Side-chain replacements in a nanobody designed against a bacterial methyltransferase

The target, methylated-DNA–protein-cysteine methyltransferase, is a DNA repair protein with the sequence: MHHQGIGYYESPVGTLLIESQDDAITTVNFLKDIRRQPIVTPVITQCIEELDEYFYKGRKFFTVEIQLNGTDFQKRVWNELTTIPFGTTTSYEDIALRIGDIKSIRAVGVANGQNPIAIIVPCHRVIGKNGDLVGYGGGMDNKEWLLHHEGSLLKQLSLFD

The starting nanobody has the sequence: QVQLVESGGGLVQAGGSLRLSCAASRRLSDLALVAWFRQAPGKEREFVAKIQIRSGITTYGDSVKGRFTISRDNAEYLVYLQMDSLKPEDTAVYYCAAIERYSTVPITEENYYWGQGTQVTVSS

The predicted pose of the binder on its target:
Amino acid sequence: MHHQGIGYYESPVGTLLIESQDDAITTVNFLKDIRRQPIVTPVITQCIEELDEYFYKGRKFFTVEIQLNGTDFQKRVWNELTTIPFGTTTSYEDIALRIGDIKSIRAVGVANGQNPIAIIVPCHRVIGKNGDLVGYGGGMDNKEWLLHHEGSLLKQLSLFD
Amino acid sequence: QVQLVESGGGLVQAGGSLRLSCAASRRLSDLALVAWFRQAPGKEREFVAKIQIRSGITTYGDSVKGRFTISRDNAEYLVYLQMDSLKPEDTAVYYCAAIERYSTVPITEENYYWGQGTQVTVSS
């Protein structure tokens, strides 16, 4: 028996679609299409509360249960992303080294962009070797906003005032 | 800083029941989760049960599903582990563990606060 949840959170980076299956979050993504009928479950409610705390009340680590569905390679990349602390960044090369395959930098970038659970699995914290933001599924403005929120790009944002 | 104190362990016949308690030095609302682990002599520590404090969602290890129930009290300082249909292989030291709601470190077992443990012995 599968228990699906569907919820929405109005964030500083736009409306987030939140989905769950069997009491674990499977999706946090930037809403791009029409809203579906909400199915609010306890794990959806917890996820919304933790996102609100991340944006407004100083939460740095998420405790809500997640479930990552994908290939073995994708899951290796996504699991490595969860180790990147709030307020820090790492490179695609560093992720490739950590998963044991330096030749996989491009594939790491693709997998990073395919992250199904934005913010909680912090793909926005992976940047280019020279500090270039490169790309992000929610758009470069949102990536920059998230990094500024976390204190990792304060100097770059102040230069563009 | 969270201090945890387990109680309720003891000797029980196979097929019997015990209820363990974990008393926290902080309100449960200050915690993200509370979990029970156990360690039998010569074996690695094994996950038993977890409760996510805010959502009430519970998770169980495969070896105890259907026999053990994790819950919390209304006074918000105690977490319980109800152990039914006990078997000799349930003999172990049982540990309560928790982590803060607003942890400043990753949510992993090495960063949990741990109690001292309580012995459960199930005789055949």
């Amino acid at each position: 028996m599968h228990h699906q949840g569907i919820g929405y959170y109005e964030s500083p980076v736009g409306t987030l679609l939140i989905e769950s299956q069997d009491d674990a979050i499977t999706t946090v993504n930037f809403l791009k299409d029409i809203r579906r009928q909400p199915i609010v479950t306890p794990v959806i409610t917890q996820c919304i509360e933790e996102l609100d705390e991340y944006f407004y009340k100083g939460r740095k680590f998420f405790t809500v249960e997640i479930q990552l569905n994908g290939t073995d390679f994708q899951k290796r990349v996504w699991n490595e992303l969860t180790t990147i602390p709030f307020g820090t960044t790492t490179s695609y090369e560093d992720i490739a080294l950590r998963i044991g395959d330096i030749k996989s930098i491009r594939a790491v970038g693709v997998a990073n962009g395919q992250n199904p659970i934005a913010i909680i699995v912090p793909c926005h914290r992976v940047i280019g070797k020279n500090g270039d933001l490169v790309g992000y599924g929610g758009g470069m403005d949102n990536k920059e906003w998230l990094l500024h929120h976390e204190g990792s790009l304060l100097k770059q944002l102040s230069l563009f005032d | 800083q969270v201090q945890l104190v387990e109680s309720g362990g003891g000797l029980v016949q196979a097929g019997g029941s015990l209820r363990l308690s974990c008393a926290a030095s902080r309100r449960l609302s200050d915690l993200a989760l509370v979990a029970w682990f156990r360690q039998a002599p010569g074996k690695e520590r094994e996950f038993v049960a977890k409760i996510q404090i805010r959502s009430g969602i519970t998770t169980y290890g495969d070896s105890v599903k259907g026999r053990f129930t994790i819950s919390r009290d209304n006074a918000e300082y105690l977490v319980y582990l109800q152990m039914d249909s006990l078997k000799p292989e349930d003999t172990a030291v049982y540990y309560c563990a928790a982590i803060e709601r607003y942890s400043t470190v990753p949510i992993t077992e090495e960063n949990y606060y741990w109690g001292q443990g309580t012995q459960v012995t199930v005789s055949s």

The target site considered here has a helical part (Pro42, Val43, Gln46, Glu49, Glu50 and Glu53) and a loop part (Asp23 and the stretch from Gly58 to Glu65). Both chains are numbered sequentially, without an antibody numbering scheme. Every structure and effect described is computed, not measured. Each mutant is built on, and compared with, the best design so far, called the reference. At first this is the starting nanobody, which cannot be placed on the target with confidence.

The first mutant combines S55Y in CDR2 with V105W in CDR3. Its predicted affinity is lower than that of the reference. Both replacements add aromatic bulk, but neither design has a reliable position on the target, so contacts cannot explain the difference.

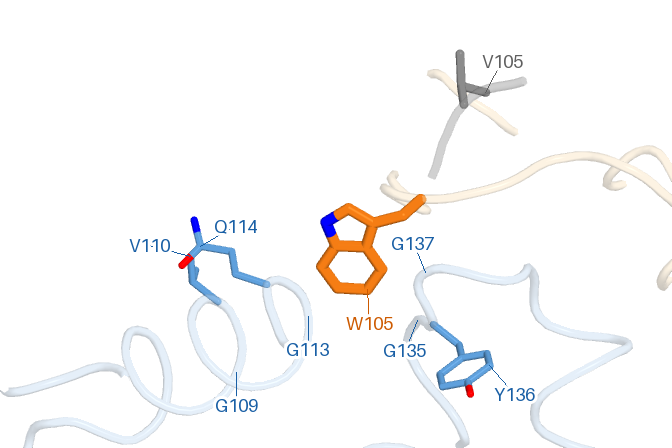
V105W, in superposed models, near target Val110, Gln114 and Tyr136, with the old side chain gray, the new one orange and target residues blue. Each close-up shows one of several predicted models, with close polar atoms joined by dashes; the text goes by what most predictions agree on, which may be fewer bonds.

When S103G and V105R are introduced into CDR3, the modelled complex is weaker. The loop gains flexibility and a positive charge, yet its placement remains uncertain.

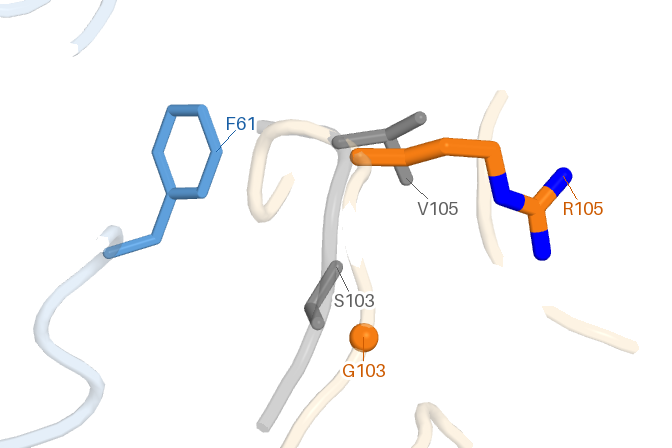
S103G and V105R with target Phe61.

Under T59I in CDR2 together with S103G, predicted binding is worse. Two hydroxyl groups are removed, and again there are no dependable contacts to interpret.

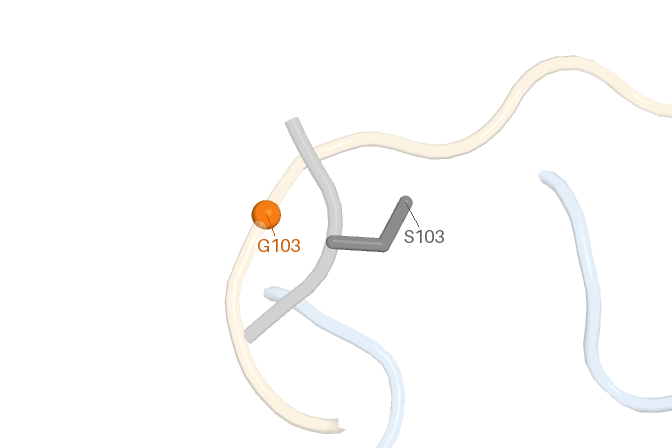
S103G in superposed models, with no target residue near enough to draw.

S103E and P106V produce looser computed binding than the reference. Adding an acid to CDR3 and removing a proline's constraint leaves the nanobody without a settled position.

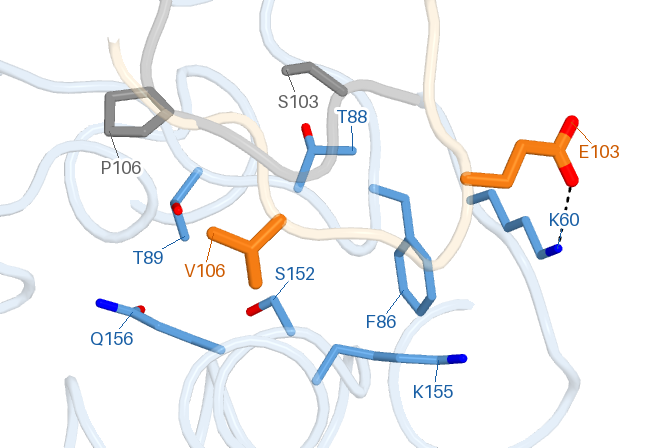
P106V and S103E, in superposed models, near target Lys60, Phe86 and Lys155.

Between the reference and the Y102G/T104S mutant, the better predicted binder is the reference. Both CDR3 side chains shrink, but the placement is too doubtful to suggest a cause. The starting sequence stays in use.

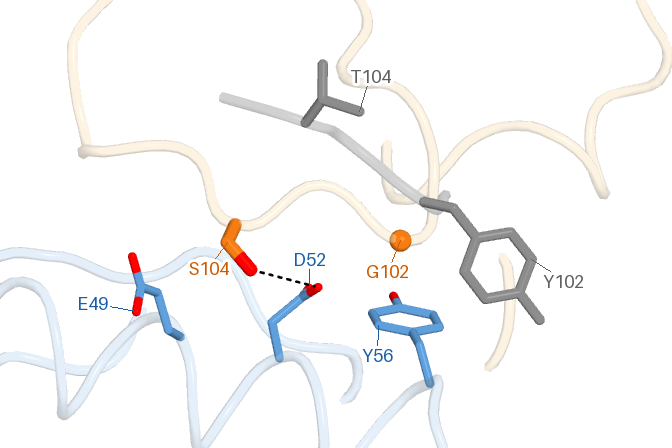
Y102G and T104S, in superposed models, near target Glu49, Asp52 and Tyr56.

The S103V/I107P mutant has a higher predicted affinity and becomes the reference. A defined complex now appears, in which both new side chains rest against the target's Phe61. An exposed aromatic ring suits such nonpolar partners, and proline may also stiffen CDR3 in a useful shape. This comparison alone cannot divide the credit.

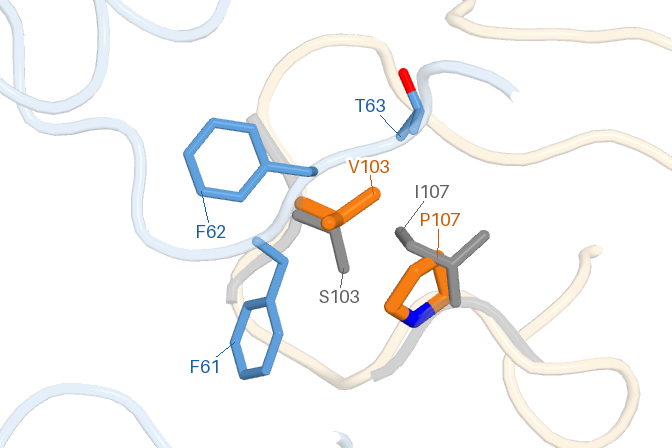
I107P and S103V beside target Phe61, Phe62 and Thr63.

With S55G and Y102H, the modelled complex is much weaker. In the reference, binder Ser55 lies against the target's Pro42 and Gln46 and hydrogen-bonds to the latter, while binder Tyr102 touches and hydrogen-bonds to the target's Glu53. Glycine has no hydroxyl and histidine has a shorter reach than tyrosine, so either change may explain why the mutant is no longer reliably placed.

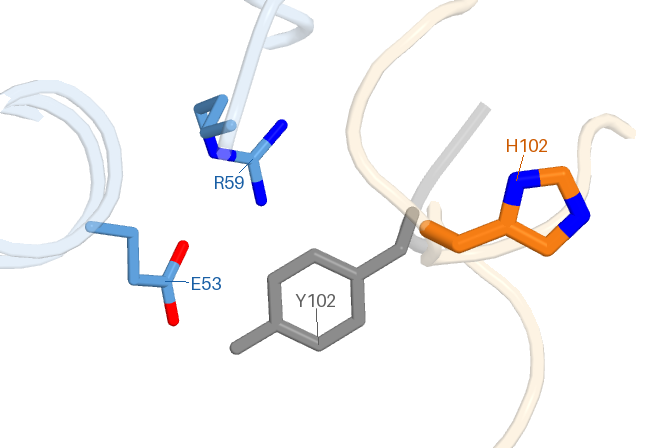
Y102H, overlaid on the reference complex, near target Glu53 and Arg59.

Under T59I and V103G, predicted binding is much better, and both are carried forward. Binder Thr59 had no steady contact, whereas Ile59 lies against the target's Glu65. Gly103 exchanges valine's side-chain contact for backbone-to-backbone hydrogen bonds with the target's Lys60 and Phe61, plausibly because glycine lets the chains approach closely. Binder Gln52 also gains a hydrogen bond to Glu65, although binder Ile57 and Tyr102 lose their packing against Pro42 and Glu53, respectively.

This design differs from the earlier T59I/S103G mutant only in having Pro107. The benefit of Ile59 and Gly103 as a pair therefore seems to depend on that proline.

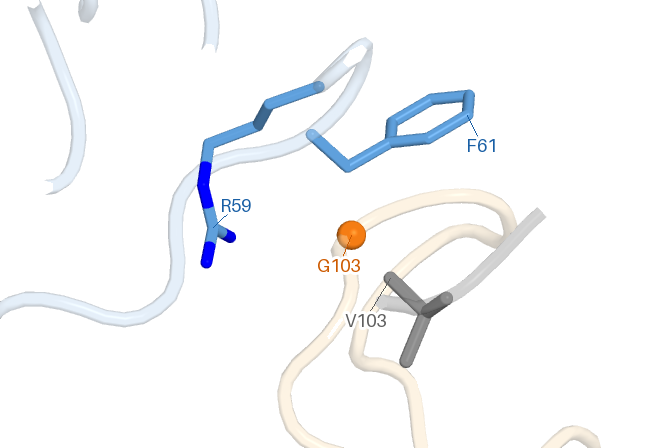
V103G beside target Arg59 and Phe61.

R54N in CDR2 and Y102M produce far looser computed binding, with no dependable placement. Binder Arg54 forms salt bridges with the target's Glu49 and Glu53, despite the like charge of target Arg59 nearby, and short, neutral asparagine cannot do so. Binder Tyr102 now only grazes Arg59, making the lost salt bridges the likelier cause, though the replacements are not tested separately.

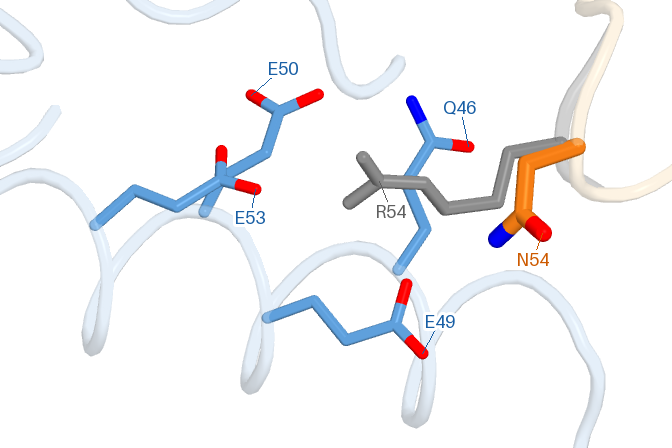
R54N, overlaid on the reference complex, near target Gln46, Glu49, Glu50 and Glu53.

Of the reference and the G103V/P106V mutant, the reference is predicted to bind far better. Val106 still meets the target's Phe61, as proline did, but Val103 loses glycine's backbone hydrogen bonds and only brushes the target's Phe61 and Thr63. Binder Tyr102 regains its bond to Glu53 and Ile57 its contact with Pro42, while binder Arg101 comes near the similarly charged target Arg59. The lost backbone pairing probably matters, and the lost rigidity of proline may too.

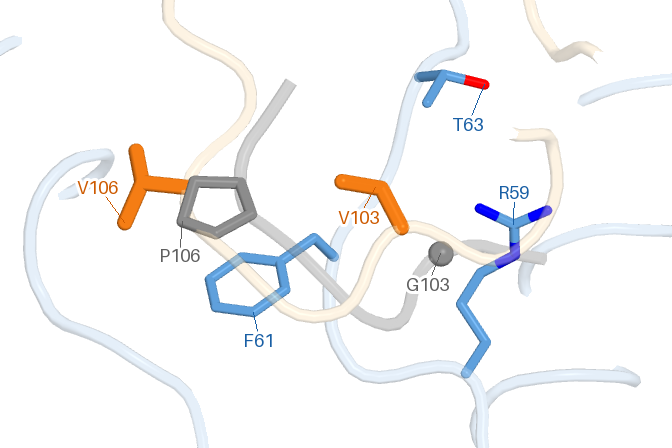
G103V and P106V beside target Arg59, Phe61 and Thr63.

The E100D/V105R mutant, altered twice in CDR3, shows a higher predicted affinity and becomes the reference. The contacts do not explain the gain: neither acid at binder position 100 touches the target steadily, and Arg105, like valine, only skims the target's Phe61.

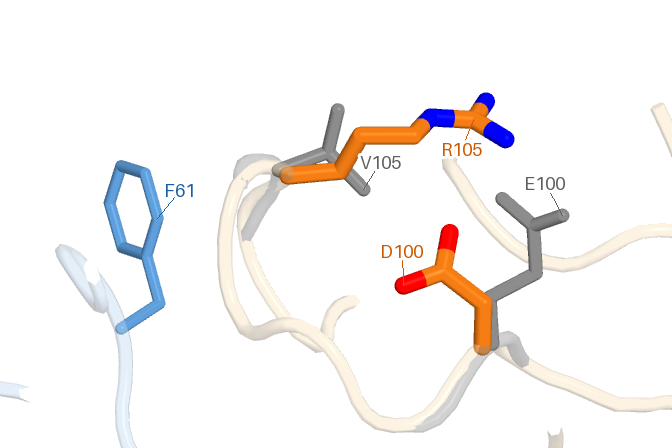
V105R and E100D with target Phe61.

When R101N and T104W enter CDR3, the modelled complex is much weaker and its arrangement uncertain. Binder Arg101 had used its backbone to hydrogen-bond to the target's Arg59, and Thr104 had lightly touched the target's Gly58 and Phe61. Asparagine could in principle keep a backbone bond, so an altered loop shape or crowding by tryptophan may be responsible.

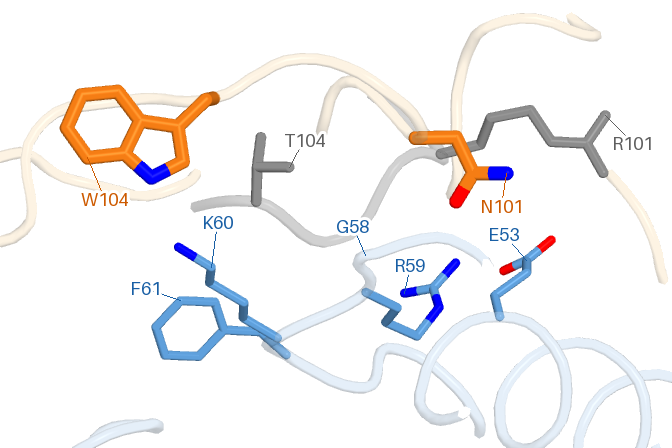
R101N and T104W, overlaid on the reference complex, near target Glu53 and Gly58 to Phe61.

Under Y102D and P107Q, predicted binding is far worse, and the nanobody again lacks a reliable position. Glutamine replaces the rigid, nonpolar ring that lay against the target's Phe61, a loss consistent with the earlier evidence for Pro107. Aspartate, replacing a tyrosine that grazed the target's Arg59, may also be repelled by the target's nearby Glu53.

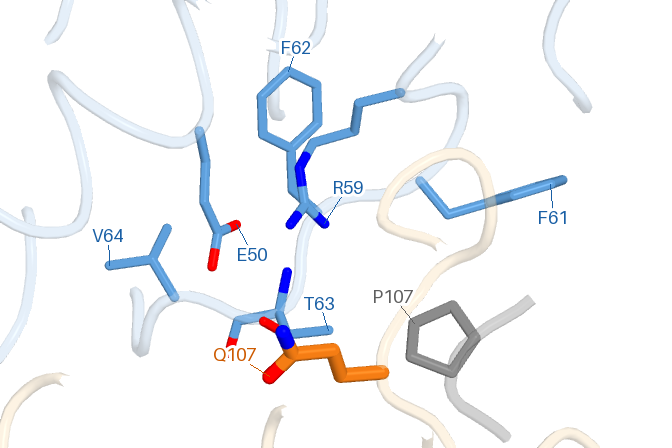
P107Q, overlaid on the reference complex, near target Glu50, Arg59 and Phe61 to Val64.

I59R and G103Y produce much looser computed binding. Binder Arg59 keeps isoleucine's contact with the target's Glu65, adds a salt bridge to it, and hydrogen-bonds to the backbone of target Asp22 and Asp23. However, binder Gln52 loses its bond to Glu65, and Tyr103 keeps the backbone bond to target Lys60 but not that to Phe61. New polar contacts apparently need not compensate for disturbing established ones.

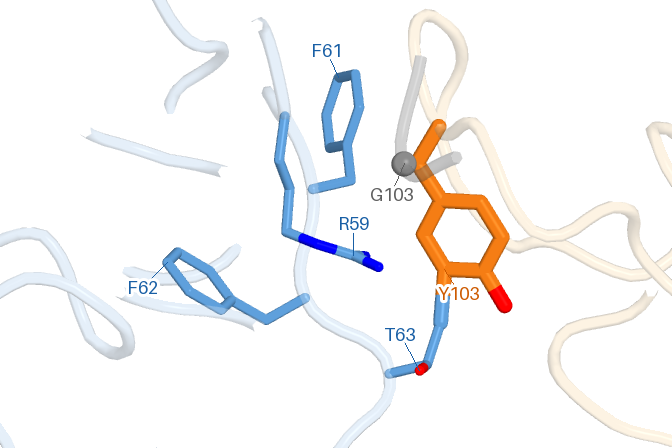
G103Y beside target Arg59, Phe61, Phe62 and Thr63.

Between the reference and the G103F/T104R mutant, the reference is by far the better predicted binder. The mutant cannot be placed confidently. Phenylalanine may obstruct the backbone pairing of binder Gly103, while arginine, replacing the lightly engaged Thr104, brings positive charge toward the target's Arg59 and Lys60.

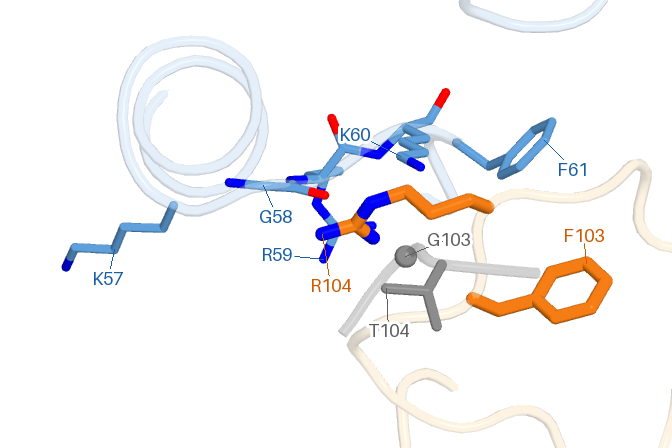
G103F and T104R, overlaid on the reference complex, near target Lys57 to Phe61.

The R54T/P106S mutant has a much lower predicted affinity and sits differently on the target. The salt bridges from binder Arg54 and the contact of Pro106 with Phe61 disappear. Instead, Thr54 touches the target's Tyr8 and hydrogen-bonds to its Arg35, while Ser106 touches the target's Pro12 and bonds to its backbone. Removing two anchors together probably releases the nanobody from its former position.

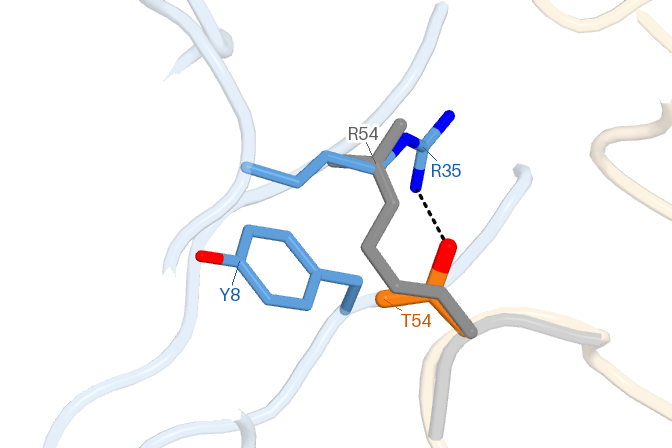
R54T, in superposed models, beside target Tyr8 and Arg35.

The best design overall carries T59I, E100D, S103G, V105R and I107P. It is predicted to bind far better than the starting nanobody, through a confidently modelled interface.

Its sequence is: QVQLVESGGGLVQAGGSLRLSCAASRRLSDLALVAWFRQAPGKEREFVAKIQIRSGITIYGDSVKGRFTISRDNAEYLVYLQMDSLKPEDTAVYYCAAIDRYGTRPPTEENYYWGQGTQVTVSS

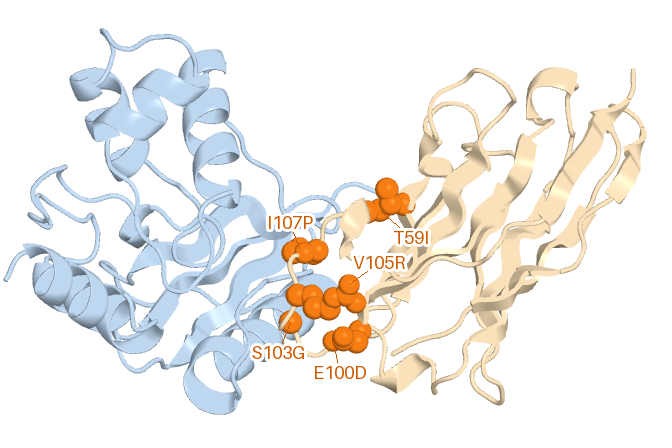
The final complex, with the target pale blue, the nanobody pale orange and side chains that differ from the start as orange spheres.

For the target's Arg59–Phe61 loop, the predictions favor a CDR3 that pairs backbone to backbone through Arg101 and Gly103, with the compact nonpolar rings of Pro106 and Pro107 against Phe61. For the helix, they favor a long positive side chain at binder position 54, reaching Glu49 and Glu53, and a small hydrogen-bonding one at 55, beside Pro42 and Gln46. The target's Glu65 is served by a salt bridge from binder Lys50, a hydrogen bond from Gln52 and packing from Ile59. Binder Ala32 against Thr63, and Ile57 against Asp23 and Val43, complete the interface, though neither is varied.

Since replacements come in pairs, most individual preferences remain inferences. With that caution, the predictions argue against giving position 103 a side chain once the backbone pairing has formed, enlarging residue 104, neutralizing Arg54, or replacing Tyr102 or either proline.